Designing a minibinder for a ribonuclease P protein

The target is the ribonuclease P protein component from Chloroflexota.

Target sequence: MYSKEGNNNFISLRSKSDFTRVFEQGRTFSNGMIVLKMAPNELSSNRFGIAVSKRIGNAVIRNKTKRRLKEIVRTLQIKQGWDVVLIARPQIKLAEFTQMQTSAKDIFSKAALLVPNTDN

Starting binder sequence: DDEDDEDEEEMIAELLVKAAIKKLREIIKEKGIKSLEELMKIAKEYYEAMEKGEALKKEEAYGSAYLANVTLIEVFGEEKKEELVKATEEYLNQ

The predicted pose of the binder on its target:
Amino acid sequence: MYSKEGNNNFISLRSKSDFTRVFEQGRTFSNGMIVLKMAPNELSSNRFGIAVSKRIGNAVIRNKTKRRLKEIVRTLQIKQGWDVVLIARPQIKLAEFTQMQTSAKDIFSKAALLVPNTDN
Amino acid sequence: DDEDDEDEEEMIAELLVKAAIKKLREIIKEKGIKSLEELMKIAKEYYEAMEKGEALKKEEAYGSAYLANVTLIEVFGEEKKEELVKATEEYLNQ
Repeated sequence: MYSKEGNNNFISLRSKSDFTRVFEQGRTFSNGMIVLKMAPNELSSNRFGIAVSKRIGNAVIRNKTKRRLKEIVRTLQIKQGWDVVLIARPQIKLAEFTQMQTSAKDIFSKAALLVPNTDN
Repeated sequence: DDEDDEDEEEMIAELLVKAAIKKLREIIKEKGIKSLEELMKIAKEYYEAMEKGEALKKEEAYGSAYLANVTLIEVFGEEKKEELVKATEEYLNQ
């Protein structure tokens, strides 16, 4: 199934060196639920990592949180060429899906990673 | 699948600790900081400015170091905090 927007095929960050580069050289933004770390990657696409630790809850809660964040990211129009790591803060475990959507859109907006919707 | 996710999460936590240590050492060097308490106060001020969108780019890097420390405590727990504190104190005592 194609992404509805077509620009957010979810490619995972996986290598230690890529995470290290983002954490050491990248920019960081935060709000009450999410920490976003980002660095340019010189590719034509984005790569994403999502961290949800065991301290947020059991495996069910962590997997649900990770799935919700992935789904939200897929719906956003995000500038291409970035490695992005999202870190879920503990407050996220109590969030309704719509609160999580608002928080995710806010953090990507703070990071200046949203492109204008073509609907405009 | 869960075990692979736990390995990735632990890898991310370890890499965050390393990056946080590196960034805090940069702050210590640049500001001439002599204590962990002073370091955490300064880093917290940058983090708060960053949360408000008021930080300059250089200040943002310092806020990122504090945010990494806060994230380690909030998300990954006391063991990672202790690792960061130990590494920071060792550097201060050189």

All structures and shifts in binding described here come from computation, not experiment.

What happens if the starting binder has Ala19 changed to Leu, Tyr47 to Phe and Glu60 to Lys, one change in each helix?

Prediction: This candidate is a poorer predicted binder, so the starting design remains the current lead. Leu19 touches the target's Phe23 and Glu24, as alanine did. Phe47 lacks the hydroxyl that hydrogen-bonded to the target's Arg89, and Lys60 gives up a salt bridge with its Arg27. Either loss could contribute.

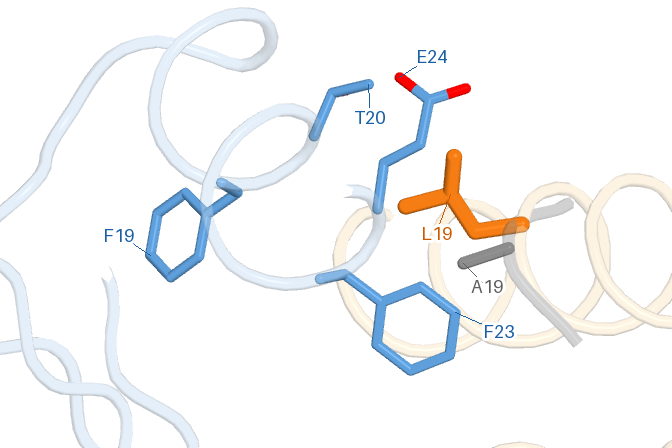
Ala19 to Leu beside target Phe23 and Glu24, with the old side chain gray, the new one orange and target residues blue. Here and below, any dashes link polar atoms that lie close in one sampled model; the description keeps to bonds found in a majority of the models.

What about Met11 to Gln, Glu51 to Leu, Thr71 to Leu and Glu74 to Val?

Prediction: The result is a far poorer predicted binder, with no reliable placement on the target. In the current lead, Met11 lies against target Lys16 and Phe19, Glu51 hydrogen-bonds to Ser30, Thr71 touches Ile87, and Glu74 pairs with Arg89. With all these altered together, no single change can be blamed.

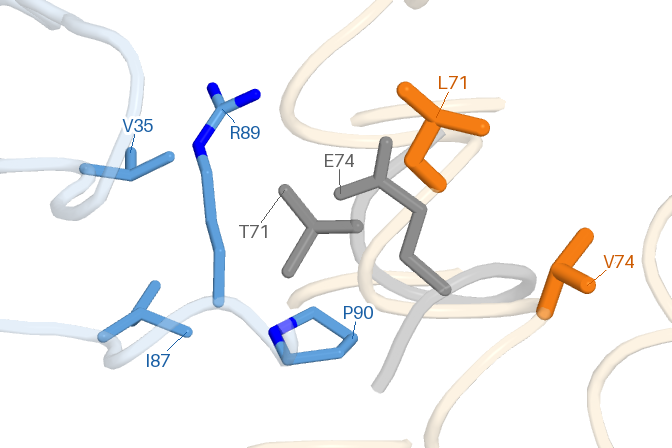
Glu74 to Val and Thr71 to Leu, with target Ile87, Arg89 and Pro90.

How does Met11 to Asp, in the first helix, fare alone?

Prediction: It makes a poorer predicted binder. Methionine covers the target's Lys16 and Phe19, whereas the short aspartate only grazes Lys16. Nonpolar contact seems to matter more here than offering the lysine an opposite charge.

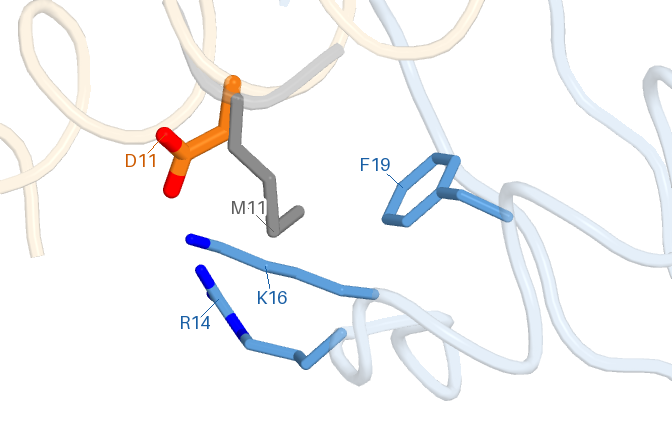
Met11 to Asp near target Lys16 and Phe19.

What follows from Met11 to Gln, Leu15 to Arg and Leu16 to Val?

Prediction: This is a much poorer predicted binder, without a dependable bound arrangement. The original first-helix side chains cover the target's Phe19 and Phe23 between them. Making them polar, charged or shorter probably undermines that hydrophobic contact.

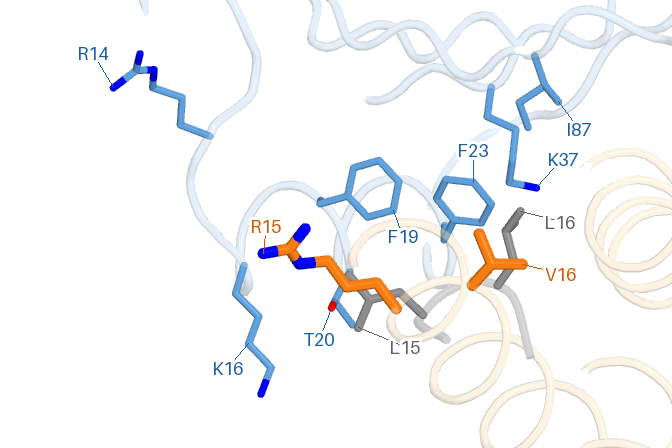
Leu15 to Arg and Leu16 to Val, with target Lys16, Phe19 and Phe23.

What does Glu9 to Ser do in the first helix?

Prediction: The candidate is a comparable predicted binder, and the current lead stays. Glutamate rests on the target's Val52; serine hydrogen-bonds to that residue's backbone and touches Ala51. The acid appears dispensable.

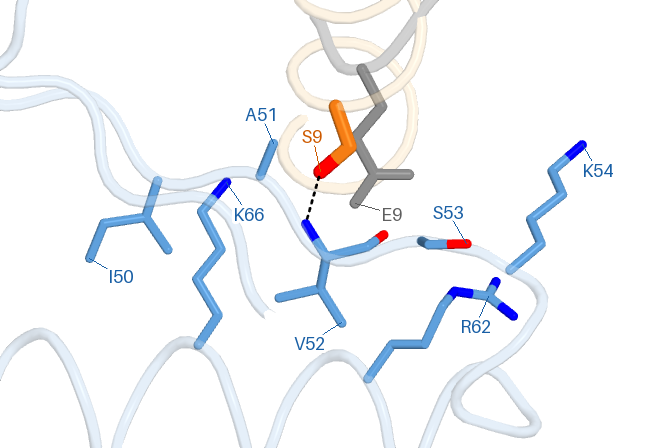
Glu9 to Ser beside target Ala51 and Val52.

How do Glu9 to Leu, Leu15 to Val, Ala19 to Ser and Ala49 to Lys work together?

Prediction: They give a better predicted binder, which becomes the current lead. Leu9 spreads across target Ala51, Val52 and Ser53. Val15 keeps leucine's partners and adds Thr20, while Ser19 hydrogen-bonds to the backbone of target Phe23. Position 49 has no lasting contact either way. The binder's Glu8 and Glu14 also gain salt bridges with target Lys66 and Lys16, respectively. The credit belongs to the group.

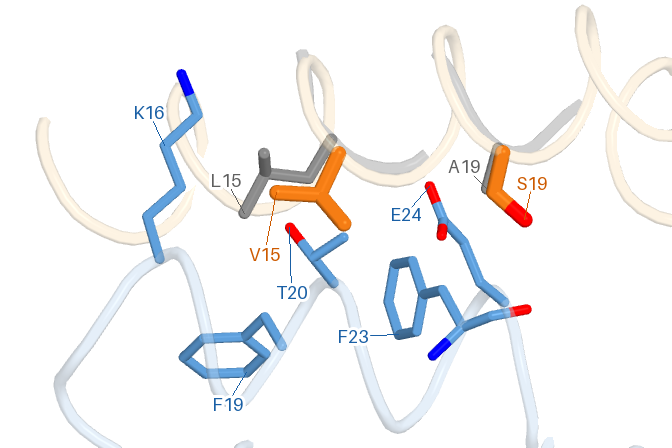
Leu15 to Val and Ala19 to Ser, with target Phe19, Thr20 and Phe23.

What is the effect of Glu74 to Lys, in the third helix?

Prediction: A far poorer predicted binder results, and its position on the target is uncertain. Glu74 forms a salt bridge with target Arg89, rests on Pro90 and makes a backbone hydrogen bond to Arg55. Lysine removes the bridge and is probably repelled by these arginines.

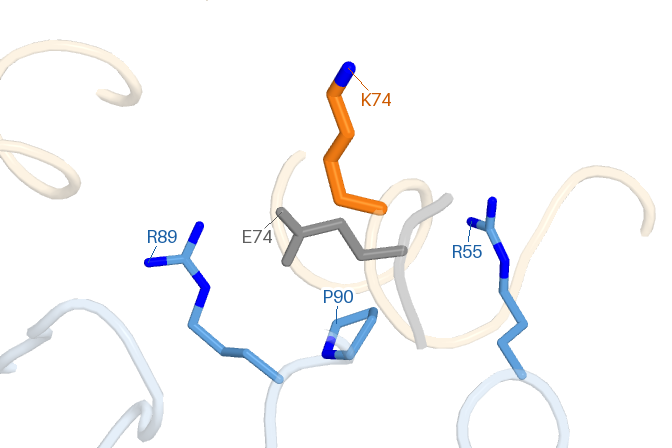
Glu74 to Lys among target Arg55, Arg89 and Pro90.

What about Asp5 to Thr, Leu9 to Val, Glu14 to Asp and Glu51 to Tyr?

Prediction: The candidate is a much poorer predicted binder and finds no convincing fit. Threonine cannot replace Asp5's salt bridges with target Arg62 and Lys66. Shorter side chains at 9 and 14 may fall short of their partners, and tyrosine may disturb the hydrogen bond to target Ser30. These possibilities cannot be separated.

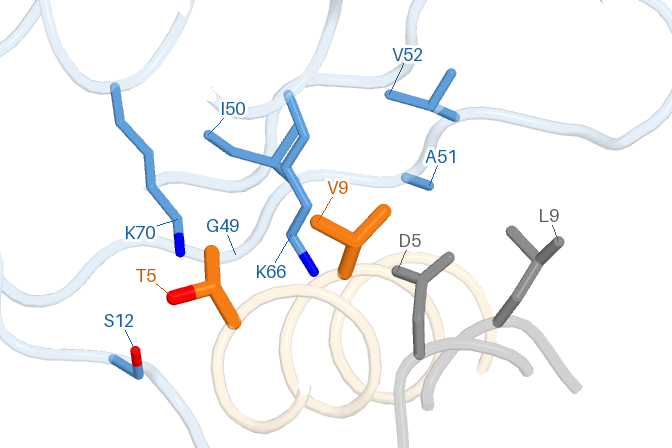
Leu9 to Val and Asp5 to Thr, laid onto the earlier design's pose near target Val52 and Lys66.

What comes of Glu8 to Ile, Met11 to Ile, Glu60 to Leu and Glu74 to Val?

Prediction: This combination is a far poorer predicted binder, with no trustworthy complex. The glutamates pair with target Lys66, Arg27 and Arg89, respectively, which nonpolar side chains cannot do. That loss is a plausible cause, though branched Ile11 may also fit differently against target Phe19.

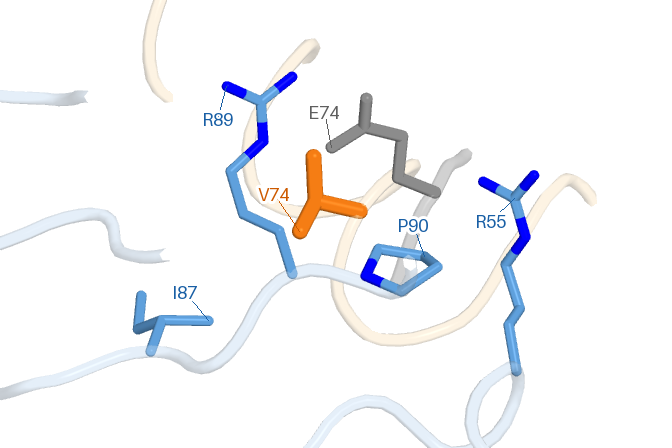
Glu74 to Val near target Arg55, Arg89 and Pro90.

How does the binder respond to Val15 to His, Ser19 to Asn and Phe76 to Ile?

Prediction: It becomes a much poorer predicted binder, with no well-defined docking. Val15 and Ser19 sit against the target's Phe23, where larger polar groups may fit badly. Phe76 only brushes target Ala51, but its replacement could also contribute.

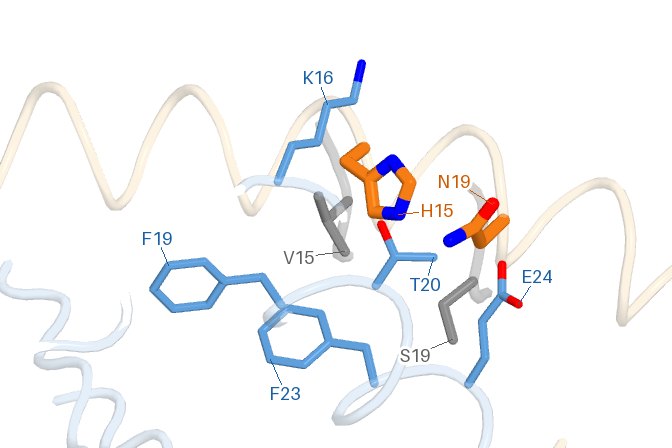
Val15 to His and Ser19 to Asn, laid onto the earlier design's pose beside target Phe19 and Phe23.

What does Leu9 to His do?

Prediction: It yields a better predicted binder and is carried forward. Leucine lies along target Ala51 to Ser53; histidine touches Ala51 and Lys54 and hydrogen-bonds to the Val52 backbone. The binder's Glu8 also gains a hydrogen bond to the backbone of target Ile50. Ser9 bonded to Val52 without benefit, so that bond alone probably does not explain the gain.

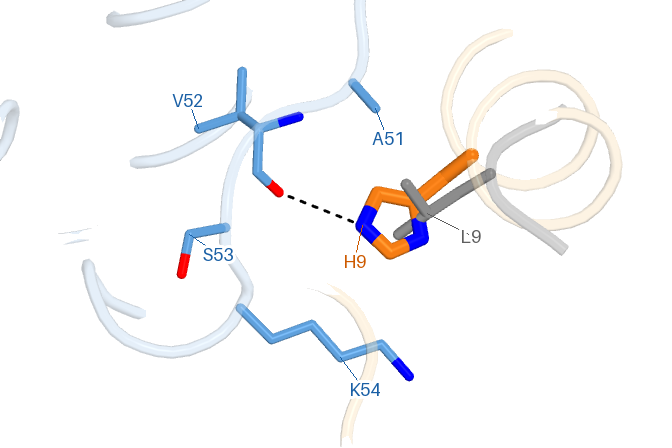
Leu9 to His beside target Ala51, Val52 and Lys54.

What happens with Ile73 to Trp and Glu74 to Gln, neighbors in the third helix?

Prediction: The pair makes a better predicted binder, now the current lead. Trp73 keeps the backbone hydrogen bond to target Arg55. Gln74 trades the Arg89 salt bridge for a hydrogen bond, stays on Pro90 and adds a backbone bond to Arg55. Neither change is tested alone, but a negative charge at 74 appears unnecessary when hydrogen bonding survives.

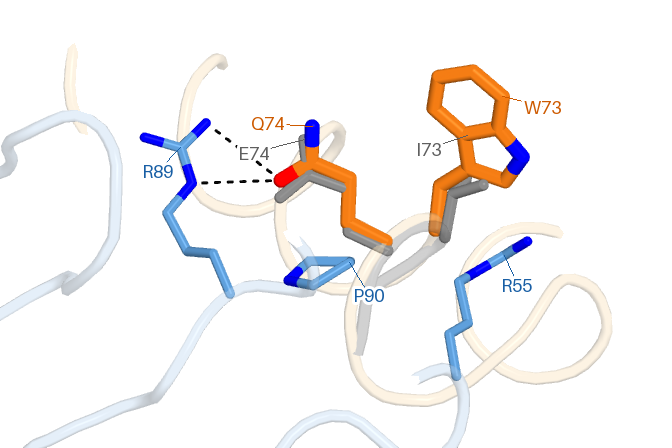
Glu74 to Gln and Ile73 to Trp, with target Arg55, Arg89 and Pro90.

What about Asp1 to Asn, at the chain's tip, and Ser64 to Val, in the third helix?

Prediction: This is a far poorer predicted binder. Asn1 loses a hydrogen bond to target Ser12, and Val64 loses serine's faint contact with Thr28. The binder's His9 and Ser19 also slip off target Ala51 and Phe23, respectively. These modest losses do not readily explain so large a drop.

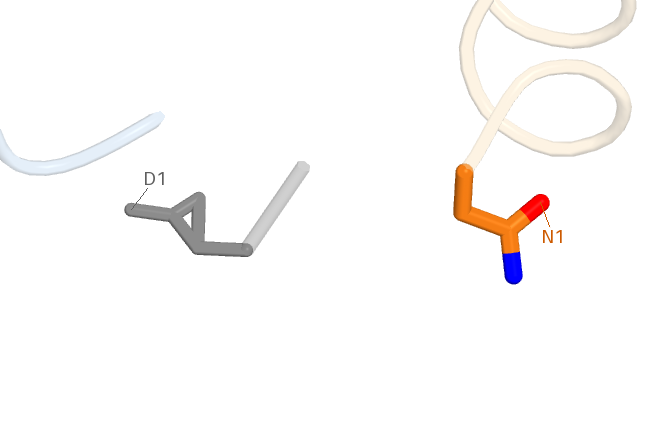
Asp1 to Asn, with the old binder laid onto the new pose and no target residue close enough to draw.

How do Asp1 to Met, Leu16 to Val and Glu60 to Trp fare?

Prediction: Together they make a much poorer predicted binder. Met1 lacks the bond to target Ser12, while Val16 still touches Phe23. Trp60 lies against target Arg27 but cannot form glutamate's salt bridge. The binder's Ser19 and Lys23 also lose their hold on target Phe23, so weakened charge pairing and packing may both matter.

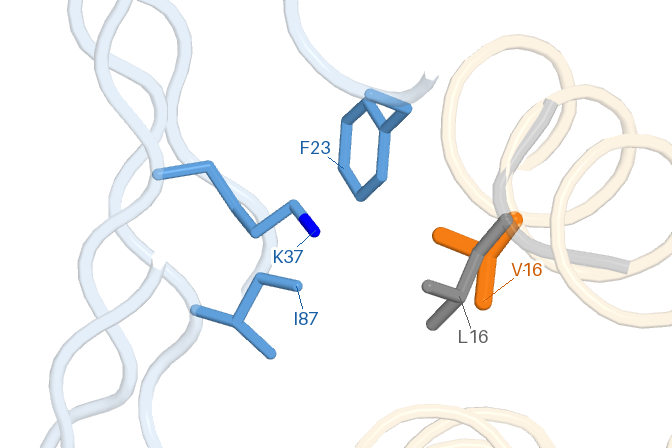
Leu16 to Val near target Phe23, Lys37 and Ile87.

What results from Asp1 to Ser, His9 to Leu and Leu24 to Arg?

Prediction: The candidate is a better predicted binder and takes over as the current lead. Ser1 also forgoes the bond to target Ser12, which therefore seems dispensable. Leu9 keeps target Ala51 and Lys54 but loses the Val52 hydrogen bond, and position 24 has no stable target contact before or after. The binder's Asp2 gains contact with target Ala59, and its Val15 with Lys16. Since histidine previously beat leucine, the gain may come from the other changes or their combination; the contacts do not settle it.

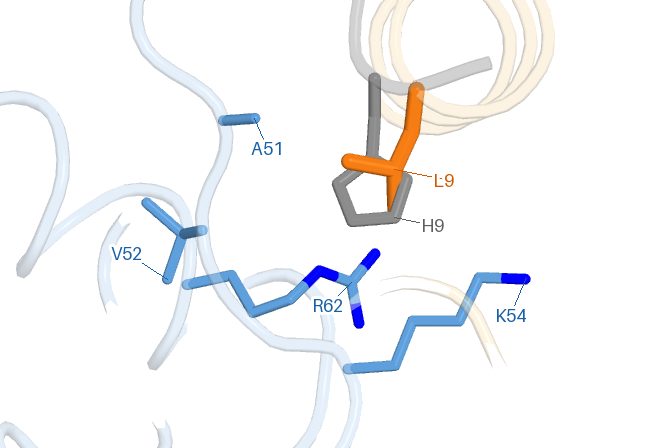
His9 to Leu beside target Ala51, Val52 and Lys54.

What does Phe76 to Leu do in the third helix?

Prediction: It produces a far poorer predicted binder. Phe76 now rests on target Ala51 and makes a backbone hydrogen bond to Lys54; leucine keeps neither. The binder's Gln74 also loses its backbone bond to target Arg55, suggesting that the aromatic ring helps position this whole stretch.

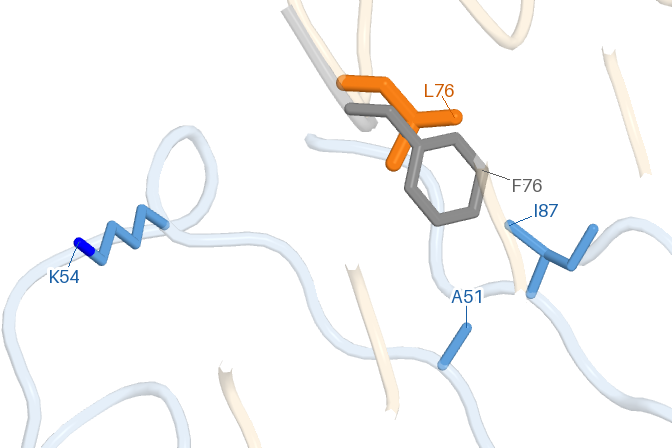
Phe76 to Leu near target Ala51, Lys54 and Ile87.

What if Lys22 to Gly accompanies Phe76 to Leu?

Prediction: This too is a far poorer predicted binder. Leu76 again loses contact, and glycine removes the first helix's salt bridge with target Glu24. Because Leu76 alone causes a large drop, the cost of Gly22 is unclear.

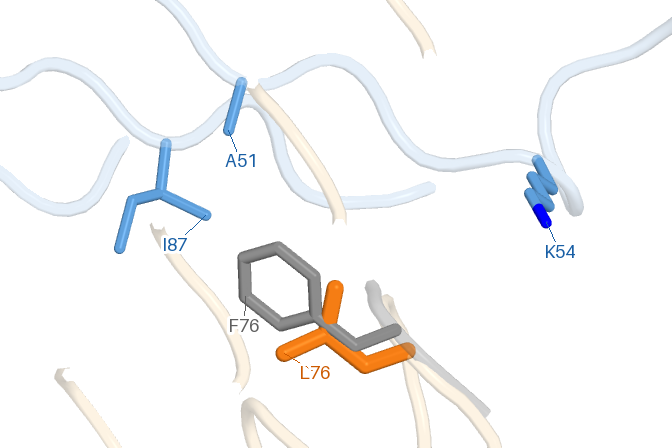
Phe76 to Leu, with target Ala51, Lys54 and Ile87.

How does Ser19 to Lys fare in the first helix?

Prediction: The change gives a much poorer predicted binder. Serine touches target Phe23 and Glu24, whereas lysine touches only Glu24, without a salt bridge. Farther along the helix, the binder's Asp5 and Glu6 lose their bridges to target Arg62. The long side chain may shift the helix from its seat.

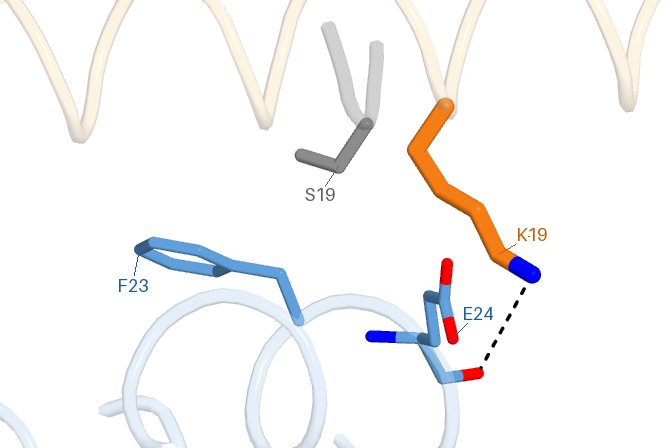
Ser19 to Lys beside target Phe23 and Glu24.

The best design overall is the current lead, a far better predicted binder than the start, with a confidently modelled interface. It carries Asp1 to Ser, Glu9 to Leu, Leu15 to Val, Ala19 to Ser, Leu24 to Arg, Ala49 to Lys, Ile73 to Trp and Glu74 to Gln.

Final binder sequence: SDEDDEDELEMIAEVLVKSAIKKRREIIKEKGIKSLEELMKIAKEYYEKMEKGEALKKEEAYGSAYLANVTLWQVFGEEKKEELVKATEEYLNQ

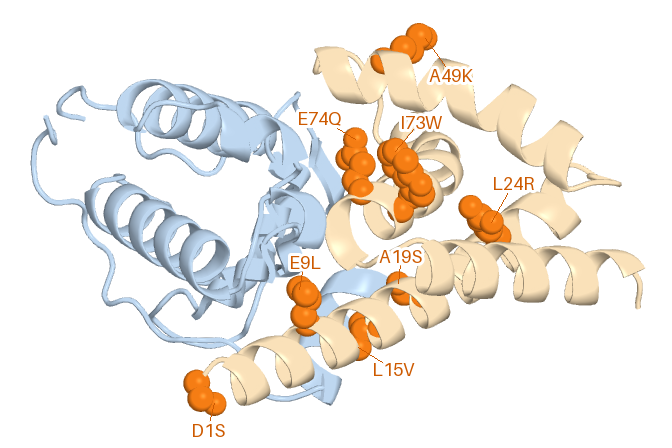
The final complex, with the target pale blue, the binder pale orange and side chains that differ from the start as orange spheres.

The predictions favor a nonpolar first-helix face, made of Met11, Ile12, Val15 and Leu16, over the target's Phe19 and Phe23, with a small residue at binder position 19. Position 9 accepts leucine or histidine beside target Ala51. In the third helix, they favor aromatic Phe76 and a hydrogen-bonding side chain at 74, such as glutamine, facing target Arg89.

Acidic binder residues meet the target's positive charges: Asp5, Glu6 and Glu8 at Arg62 and Lys66, Glu14 at Lys16, and Glu60 at Arg27. These look worth keeping, although the evidence comes from grouped changes and modelled contacts. The clearest things to avoid, each tested alone, are aspartate at 11, lysine at 19 or 74, and leucine at 76.